The surface this antibody Fv covers is a compact patch near the target's N-terminus: a strand, the loop that follows it and a helical stretch, with charged side chains scattered among prolines and other nonpolar residues. The target is an HPF/RaiA family ribosome-associated protein from Burkholderiales.

Target sequence: MQVLFKPRHPQAIDLREMTERRVRFVLRRLGQTIPRAEIQMSDVNGPRGGADKRCQVALHTDGLRPVVVSSAAGDWRTALDDALARAARFLLRLRRRSTDSRRLRQRPIQYEL

Starting design: VH: QVQLVQSGAEVKKPGSSVKVSCKASGGTFNRYPISWVRQAPGQGLEWMGWIFSYWRDTNYAQKFQGRVIITADESSNTAYMELNSLKSEDTAVYYCAKRGSRYSSGSNNSVSSGFDIWGQGTMVTVSS VL: DIVLTQTPLSLPVSLGDQASISCRSSQSLLYSKGENYLHWYLQKPGQSPKLLIYKASNRASGVPDRFSGSGSGTDFTLKISRVEAEDLGVYFCSQLGKDMTYTFGAGTKLELK

In silico complex, binder last:
């Protein structure tokens, strides 16, 4: 799994190693099926302040559309962890649907013929 | 402990291109953002751009946008700066520099956000 | 682009004098957690620049305690309590802005009277 890190704030530059470790840890059971993960960290104006650190996670997979999730929090570590957890859950849900559809197609209904 | 060693001095004609190399030793290169900074004779320092996360994320100063290409080769631990369409005002010493990381500051990792390691500089002279 | 204005551009001194160099930024360099992304360098004749102070007030490794940095937001000062011969050269301030670019001040030449 290739991990791409895109800091878009001066204070995010130093978070590359932490980000790479968290991505590889959280996605360790899915990593063989995710050739590329892209992580972007930025500073946004949140409502009333306080949740102004944004993290976007994009997971690129074989045969599926990319999974893209954004989270905001008071710090980038919290935003990253939330985005990774949501992205992982979404990907697992898509794979269950894809697997179920393939299984149904492979069992033709002979009784109708 | 990381050292940056640059390629040797070059003399170029106007309209040509130059490609300066910067090799890291004593540590891994691809985990560090590398910047290029130039200094014309008797002048101040001018940041040209940086590369972070080899080949994928670059940023250039507006003055050099469209003329400079910064690349890195992870297998050789080397960064490159290519400057195209050279003019006499591009005569300068070109430095590569990196900001601090916990590896550069040892196990006590107060990470500097400034350039704490510099190459020796490469003189590029552009003349007819 | 964020402009850094250094004053003075030339500072003649006698050895043992106190020296003070100013750097003013066109925009605030104060980010979250009270961090100011303003740095100071010394370039001795014939040498590469060396980092003296990072994030306004932190001395880099091996920098003597006669060097101190102060200031916040837009106004920053570098002080040398007792100038030594090895301190002569050109001092630069630099910054990293939210546009993810670096700029340098024009430099202050510290030289003997």
């Amino acid at each position: 799994m290739q991990v791409l890190f895109k800091p878009r704030h001066p204070q995010a530059i130093d978070l590359r190693e932490m980000t790479e470790r968290r991505v590889r840890f959280v996605l360790r059971r899915l990593g063989q099926t995710i050739p590329r993960a892209e992580i972007q960290m930025s500073d946004v104006n949140g409502p009333r302040g306080g949740a102004d650190k944004r993290c976007q996670v994009a997971l690129h997979t074989d045969g599926l559309r990319p999974v893209v999730v954004s989270s905001a929090a008071g710090d980038w570590r919290t935003a990253l962890d939330d985005a990774l957890a949501r992205a992982a859950r979404f990907l697992l849900r898509l794979r269950r649907r894809s697997t179920d559809s393939r299984r149904l197609r492979q069992r033709p209904i002979q009784y109708e013929l | 402990q990381v050292q940056l060693v640059q390629s040797g001095a070059e003399v170029k004609k106007p309209g040509s291109s130059v490609k300066v190399s910067c090799k890291a030793s004593g540590g891994t290169f691809n985990r560090y953002p590398i910047s290029w900074v130039r200094q014309a004779p008797g002048q101040g320092l001018e940041w040209m751009g940086w590369i972070f996360s080899y080949w994928r994320d670059t940023n250039y100063a507006q003055k050099f946008q469209g003329r400079v290409i910064i690349t890195a080769d992870e297998s050789s631990n080397t960064a490159y700066m290519e400057l195209n369409s050279l003019k006499s005002e591009d005569t300068a010493v070109y430095y590569c520099a990196k900001r601090g990381s916990r590896y550069s500051s040892g196990s006590n990792n107060s990470v500097s956000s400034g350039f704490d390691i510099w190459g020796q500089g490469t003189m590029v002279t552009v003349s007819s | 682009d964020i402009v850094l204005t250094q004053t003075p551009l030339s500072l003649p001194v006698s050895l043992g004098d106190q020296a003070s160099i100013s750097c003013r930024s066109s925009q605030s360099l104060l980010y979250s957690k009270g961090e100011n992304y303003l740095h100071w360098y010394l370039q001795k004749p014939g040498q590469s620049p060396k980092l003296l102070i990072y994030k306004a007030s932190n001395r880099a490794s091996g920098v003597p305690d006669r060097f101190s940095g102060s200031g916040s937001g837009t106004d920053f000062t570098l002080k040398i309590s007792r100038v030594e011969a090895e301190d002569l050269g050109v001092y630069f301030c630099s910054q990293l802005g939210k546009d993810m670019t670096y700029t340098f001040g024009a430099g202050t030449k510290l030289e003997l009277k």

All structures and effects here come from comparing computer predictions, and none is measured. Binder residues carry H: or L: for the heavy or light chain, numbered sequentially along each, while target residues have no prefix. Each round alters the best design so far, called the working design.

## Round 1: H:R99M

H:Arg99, in CDR-H3, rests against Ile13 and forms a salt bridge with Asp14. Is the H:R99M variant worth synthesizing for tighter binding?

Result: Probably not; predicted binding looks unchanged. Methionine keeps the Ile13 contact without the salt bridge, which suggests that this charge pair adds little here. Arginine stays.

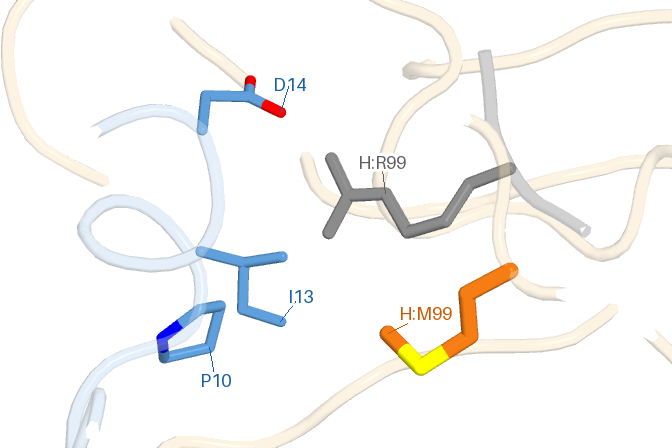
H:R99M, with the old side chain in gray, the new one in orange, and target residues Pro10, Ile13 and Asp14 in blue. The close-ups each come from a single predicted structure, whose polar contacts are dashed; a bond that most other predictions lack is treated as absent in the text.

## Round 2: L:Y31R

L:Tyr31, in CDR-L1, lies across His9, Pro10 and Gln11. What is the expected affinity change for L:Y31R?

Result: A large decrease. The variant cannot be placed reliably on the target, perhaps because a flexible, charged side chain suits the surface around Pro10 poorly. The change is dropped.

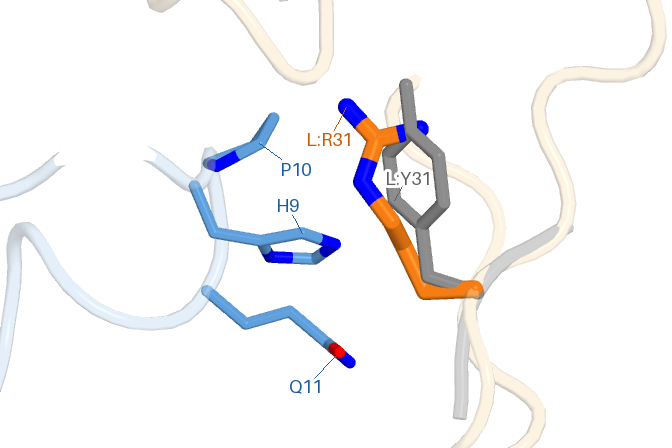
L:Y31R laid onto the earlier pose, beside His9, Pro10 and Gln11.

## Round 3: H:W55E + H:S113H + L:S32Y

H:Trp55 (CDR-H2) and H:Ser113 (CDR-H3) make no consistent target contact, while L:Ser32 (CDR-L1) hydrogen-bonds to Gln11. Is H:W55E + H:S113H + L:S32Y a help, a hindrance or neither?

Result: A predicted help, and this becomes the working design. H:Glu55 forms a salt bridge with Arg16 and a hydrogen bond to the Phe5 backbone. H:His113 meets Ile13, and L:Tyr32 leans on Gln11 and Lys53 while keeping a backbone hydrogen bond to Gln11. Asp14 also switches partners, from H:Arg99 to L:Lys55. All three new residues add contacts, so none can take the credit alone.

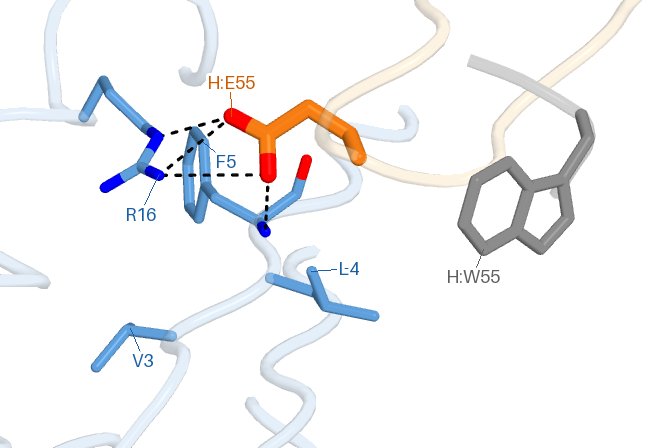
H:W55E near Val3, Leu4, Phe5 and Arg16, with the old binder laid onto the new pose.

## Round 4: L:K33R

L:Lys33, in CDR-L1, has no regular partner on the target. Is L:K33R worth making?

Result: Probably not; modelled binding is about the same. Arginine only brushes Gln11, so this looks like an exchange of positive charges at the rim. Lysine stays.

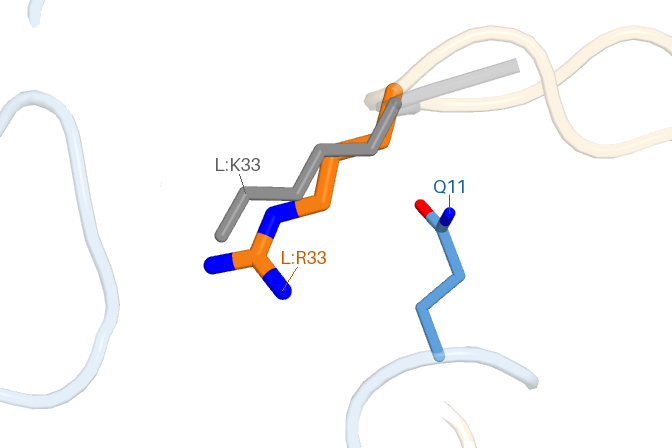
L:K33R beside Gln11.

## Round 5: H:D57P + L:K55N + L:M100V

H:Asp57 (CDR-H2) touches Lys6 and pairs with Arg8, L:Lys55 (CDR-L2) pairs with Asp14, and L:Met100 (CDR-L3) nestles among Arg8, His9, Pro10 and Ile13. How is affinity expected to respond to H:D57P + L:K55N + L:M100V?

Result: With a large decrease, and no dependable binding pose emerges. The set removes two salt-bridging charges and shortens a central nonpolar side chain. Any of these could be responsible, and none is kept.

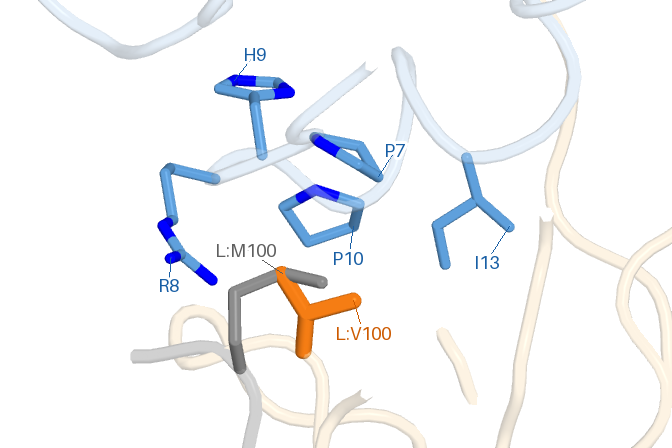
L:M100V with Pro7, Arg8, His9, Pro10 and Ile13.

## Round 6: L:M100W

Now L:Met100 changes alone, in its niche between Arg8, His9, Pro10 and Ile13. What is the verdict on L:M100W: help, hindrance or neither?

Result: A major hindrance in the prediction, which again finds no trustworthy pose. A rigid, bulky ring probably cannot fit where flexible methionine does. Methionine stays.

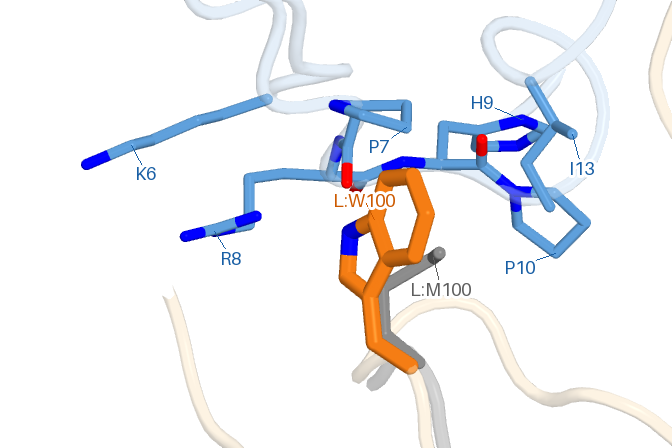
L:M100W laid onto the earlier pose, with Lys6 through Pro10 and Ile13.

## Round 7: L:L96T

L:Leu96, in CDR-L3, sits against Pro10. Is L:L96T worth synthesizing?

Result: Probably not; computed binding hardly moves. Threonine still reaches Pro10, so a smaller side chain seems sufficient. Elsewhere, L:Lys98 gains a salt bridge to Asp43 as L:Lys55 loses its own to Asp14. Leucine stays.

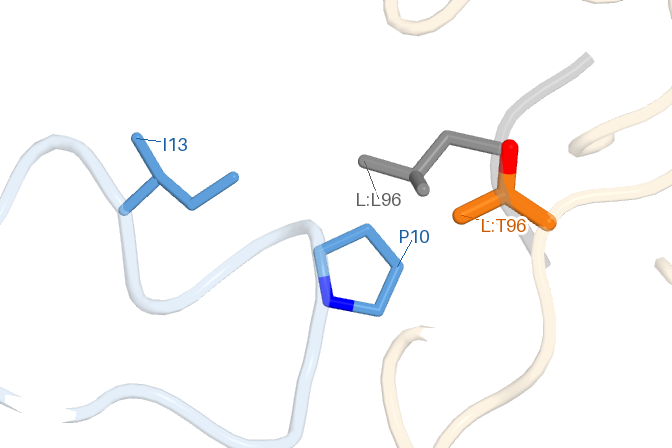
L:L96T with Pro10 and Ile13.

## Round 8: H:D57Q

H:Asp57 contacts Lys6 and forms a salt bridge with Arg8. What affinity change is expected for H:D57Q?

Result: A decrease. Glutamine still touches Lys6 but offers Arg8 only a neutral hydrogen bond, and neighbouring H:Arg56 loses hold of Gln2 and Leu4. This basic stretch appears to prefer a negative partner, and aspartate stays.

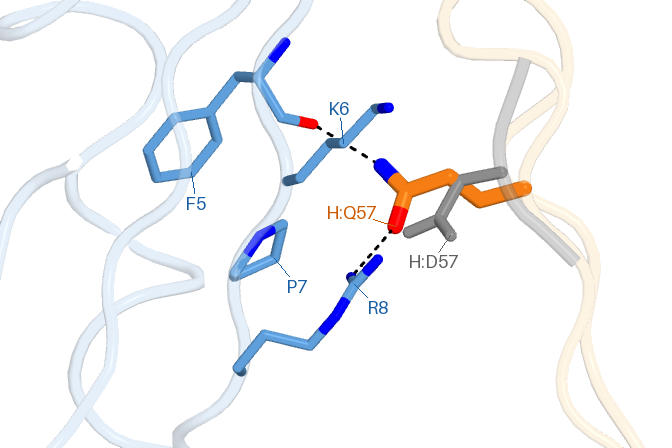
H:D57Q alongside Phe5, Lys6, Pro7 and Arg8.

## Round 9: H:E55F

H:Glu55 hydrogen-bonds to the Phe5 backbone and pairs with Arg16. Does H:E55F help, hinder or do neither?

Result: It greatly hinders predicted binding. Phenylalanine lies against Leu4, Phe5 and Arg16 but can make neither polar interaction. Packing alone apparently cannot replace them, so glutamate stays.

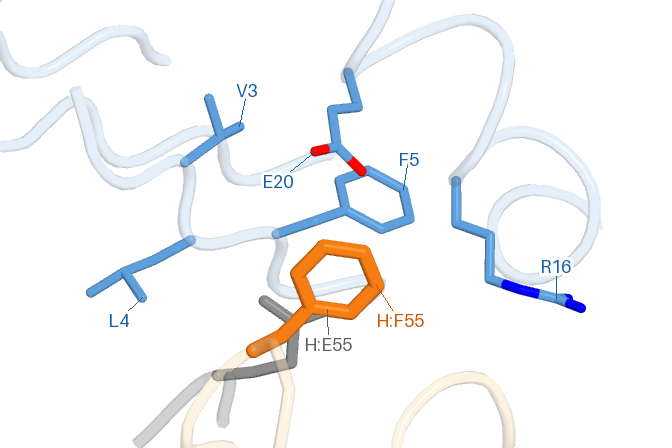
H:E55F among Val3, Leu4, Phe5, Arg16 and Glu20.

## Round 10: H:Y54M

H:Tyr54, in CDR-H2, skims Gln2, Val3, Leu4 and Arg16. Is H:Y54M worth making for a tighter binder?

Result: Probably not; predicted affinity is much the same. Methionine just grazes Leu4 and Arg16, so there is presumably little to gain or lose. Tyrosine stays.

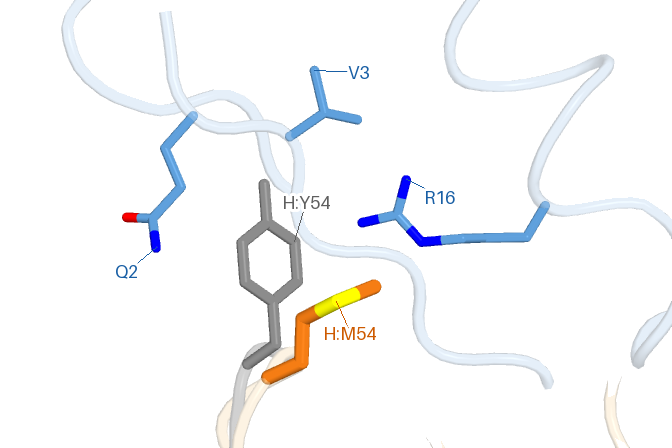
H:Y54M near Gln2, Val3 and Arg16.

## Round 11: L:Y31L

L:Tyr31 still covers His9, Pro10 and Gln11. What is the expected affinity change for L:Y31L?

Result: An increase, and the change joins the working design. Leucine holds on to Pro10 and Gln11, while L:Tyr32 picks up His9 and a hydrogen bond to Asp43. Unlike arginine, leucine keeps this spot uncharged, and its smaller size may let its neighbour settle closer.

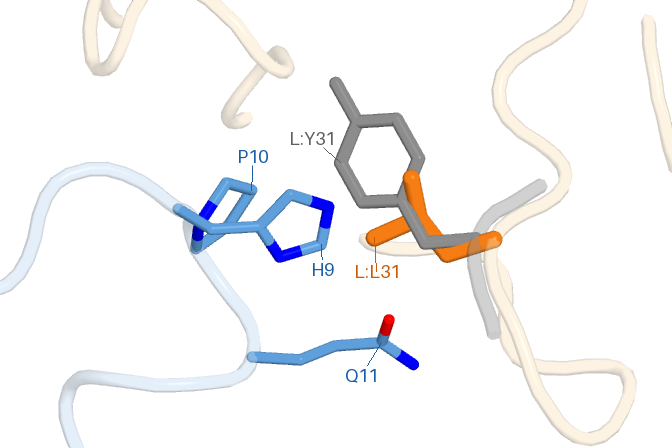
L:Y31L with His9, Pro10 and Gln11.

## Round 12: H:V111N

H:Val111, in CDR-H3, makes only glancing contact with Asp14. Is H:V111N a help, a hindrance or neither?

Result: A help, according to the model, and it is carried forward. Asparagine touches Asp14 just as lightly, although L:Tyr32 now reaches Trp76. The contacts do not clearly explain the gain.

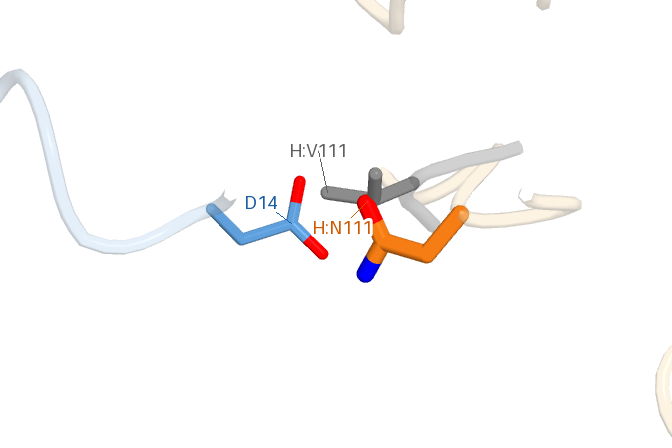
H:V111N beside Asp14.

## Round 13: L:G97I

L:Gly97, in CDR-L3, lies just within reach of Pro10. Is L:G97I worth synthesizing?

Result: No, it is predicted to bind far worse. Isoleucine gets no firmer grip on Pro10, and the heavy-chain contacts shift: H:Phe52 leaves Pro7 and H:Tyr54 leaves Gln2 and Leu4, although H:Arg56 gains contacts along the strand. The loop may need glycine's small size or backbone freedom. Glycine stays.

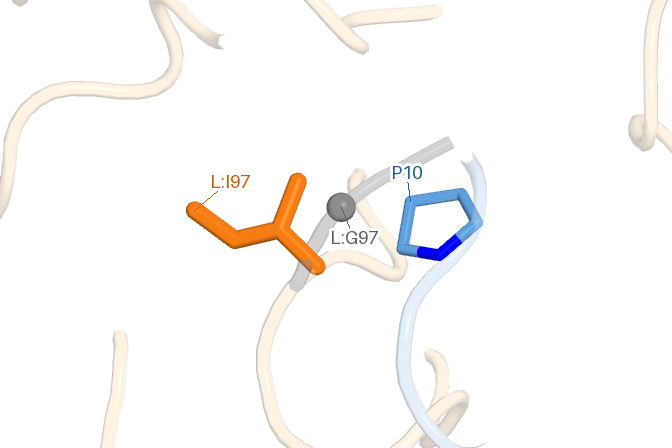
L:G97I beside Pro10.

## Round 14: H:Y54R

In the current working design, H:Tyr54 rests on Gln2 and Leu4. What affinity change is expected for H:Y54R?

Result: None to speak of. Arginine keeps the Leu4 contact and forms a salt bridge with Glu20, but it also sits near Arg16, so attraction and repulsion may cancel. Tyrosine stays.

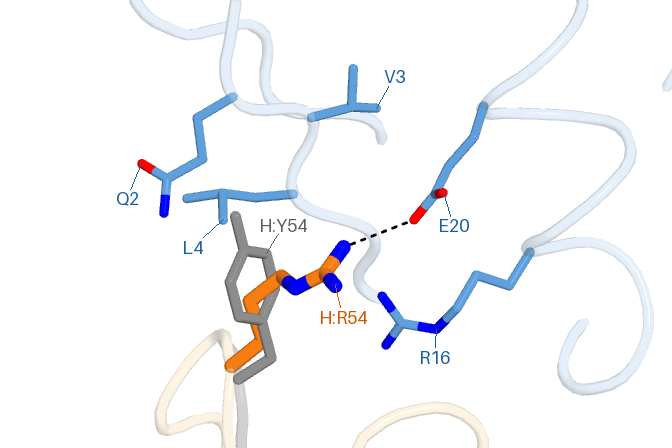
H:Y54R with Gln2, Val3, Leu4, Arg16 and Glu20.

## What this target wants

The best design carries H:W55E + H:V111N + H:S113H + L:Y31L + L:S32Y. It has a confidently modelled interface and is predicted to bind far better than the starting design.

Final design: VH: QVQLVQSGAEVKKPGSSVKVSCKASGGTFNRYPISWVRQAPGQGLEWMGWIFSYERDTNYAQKFQGRVIITADESSNTAYMELNSLKSEDTAVYYCAKRGSRYSSGSNNSNSHGFDIWGQGTMVTVSS VL: DIVLTQTPLSLPVSLGDQASISCRSSQSLLLYKGENYLHWYLQKPGQSPKLLIYKASNRASGVPDRFSGSGSGTDFTLKISRVEAEDLGVYFCSQLGKDMTYTFGAGTKLELK

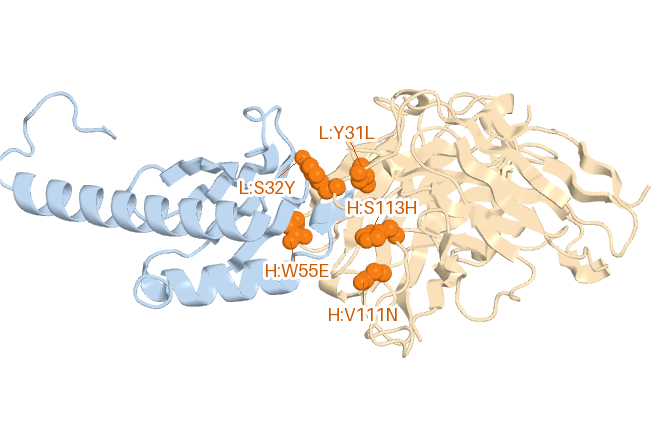
The whole final complex, with the target in pale blue, the binder in pale orange and the side chains that differ from the start as orange spheres.

The predictions favor acidic residues in CDR-H2, where H:Glu55 engages Arg16 and the Phe5 backbone and H:Asp57 pairs with Arg8. Around Pro10 they favor a close, uncharged fit from L:Leu31, L:Tyr37, L:Leu96 and L:Met100, with L:Gly97 left in place.

The best model also spreads L:Tyr32 over His9, Gln11, Lys53 and Trp76, with hydrogen bonds to Asp43 and Asp52, and sets H:His113 against Ile13 and Asp14, though neither change is tested alone. Polar H:Asn111 is preferred to valine near Asp14.

The substitutions tried at H:Tyr54, H:Arg99, L:Lys33 and L:Leu96 make little computed difference, even when they add or remove a salt bridge. What the predictions warn against is neutralizing H:Glu55 or H:Asp57, putting arginine in place of L:Leu31, or adding bulk at L:Gly97 or L:Met100.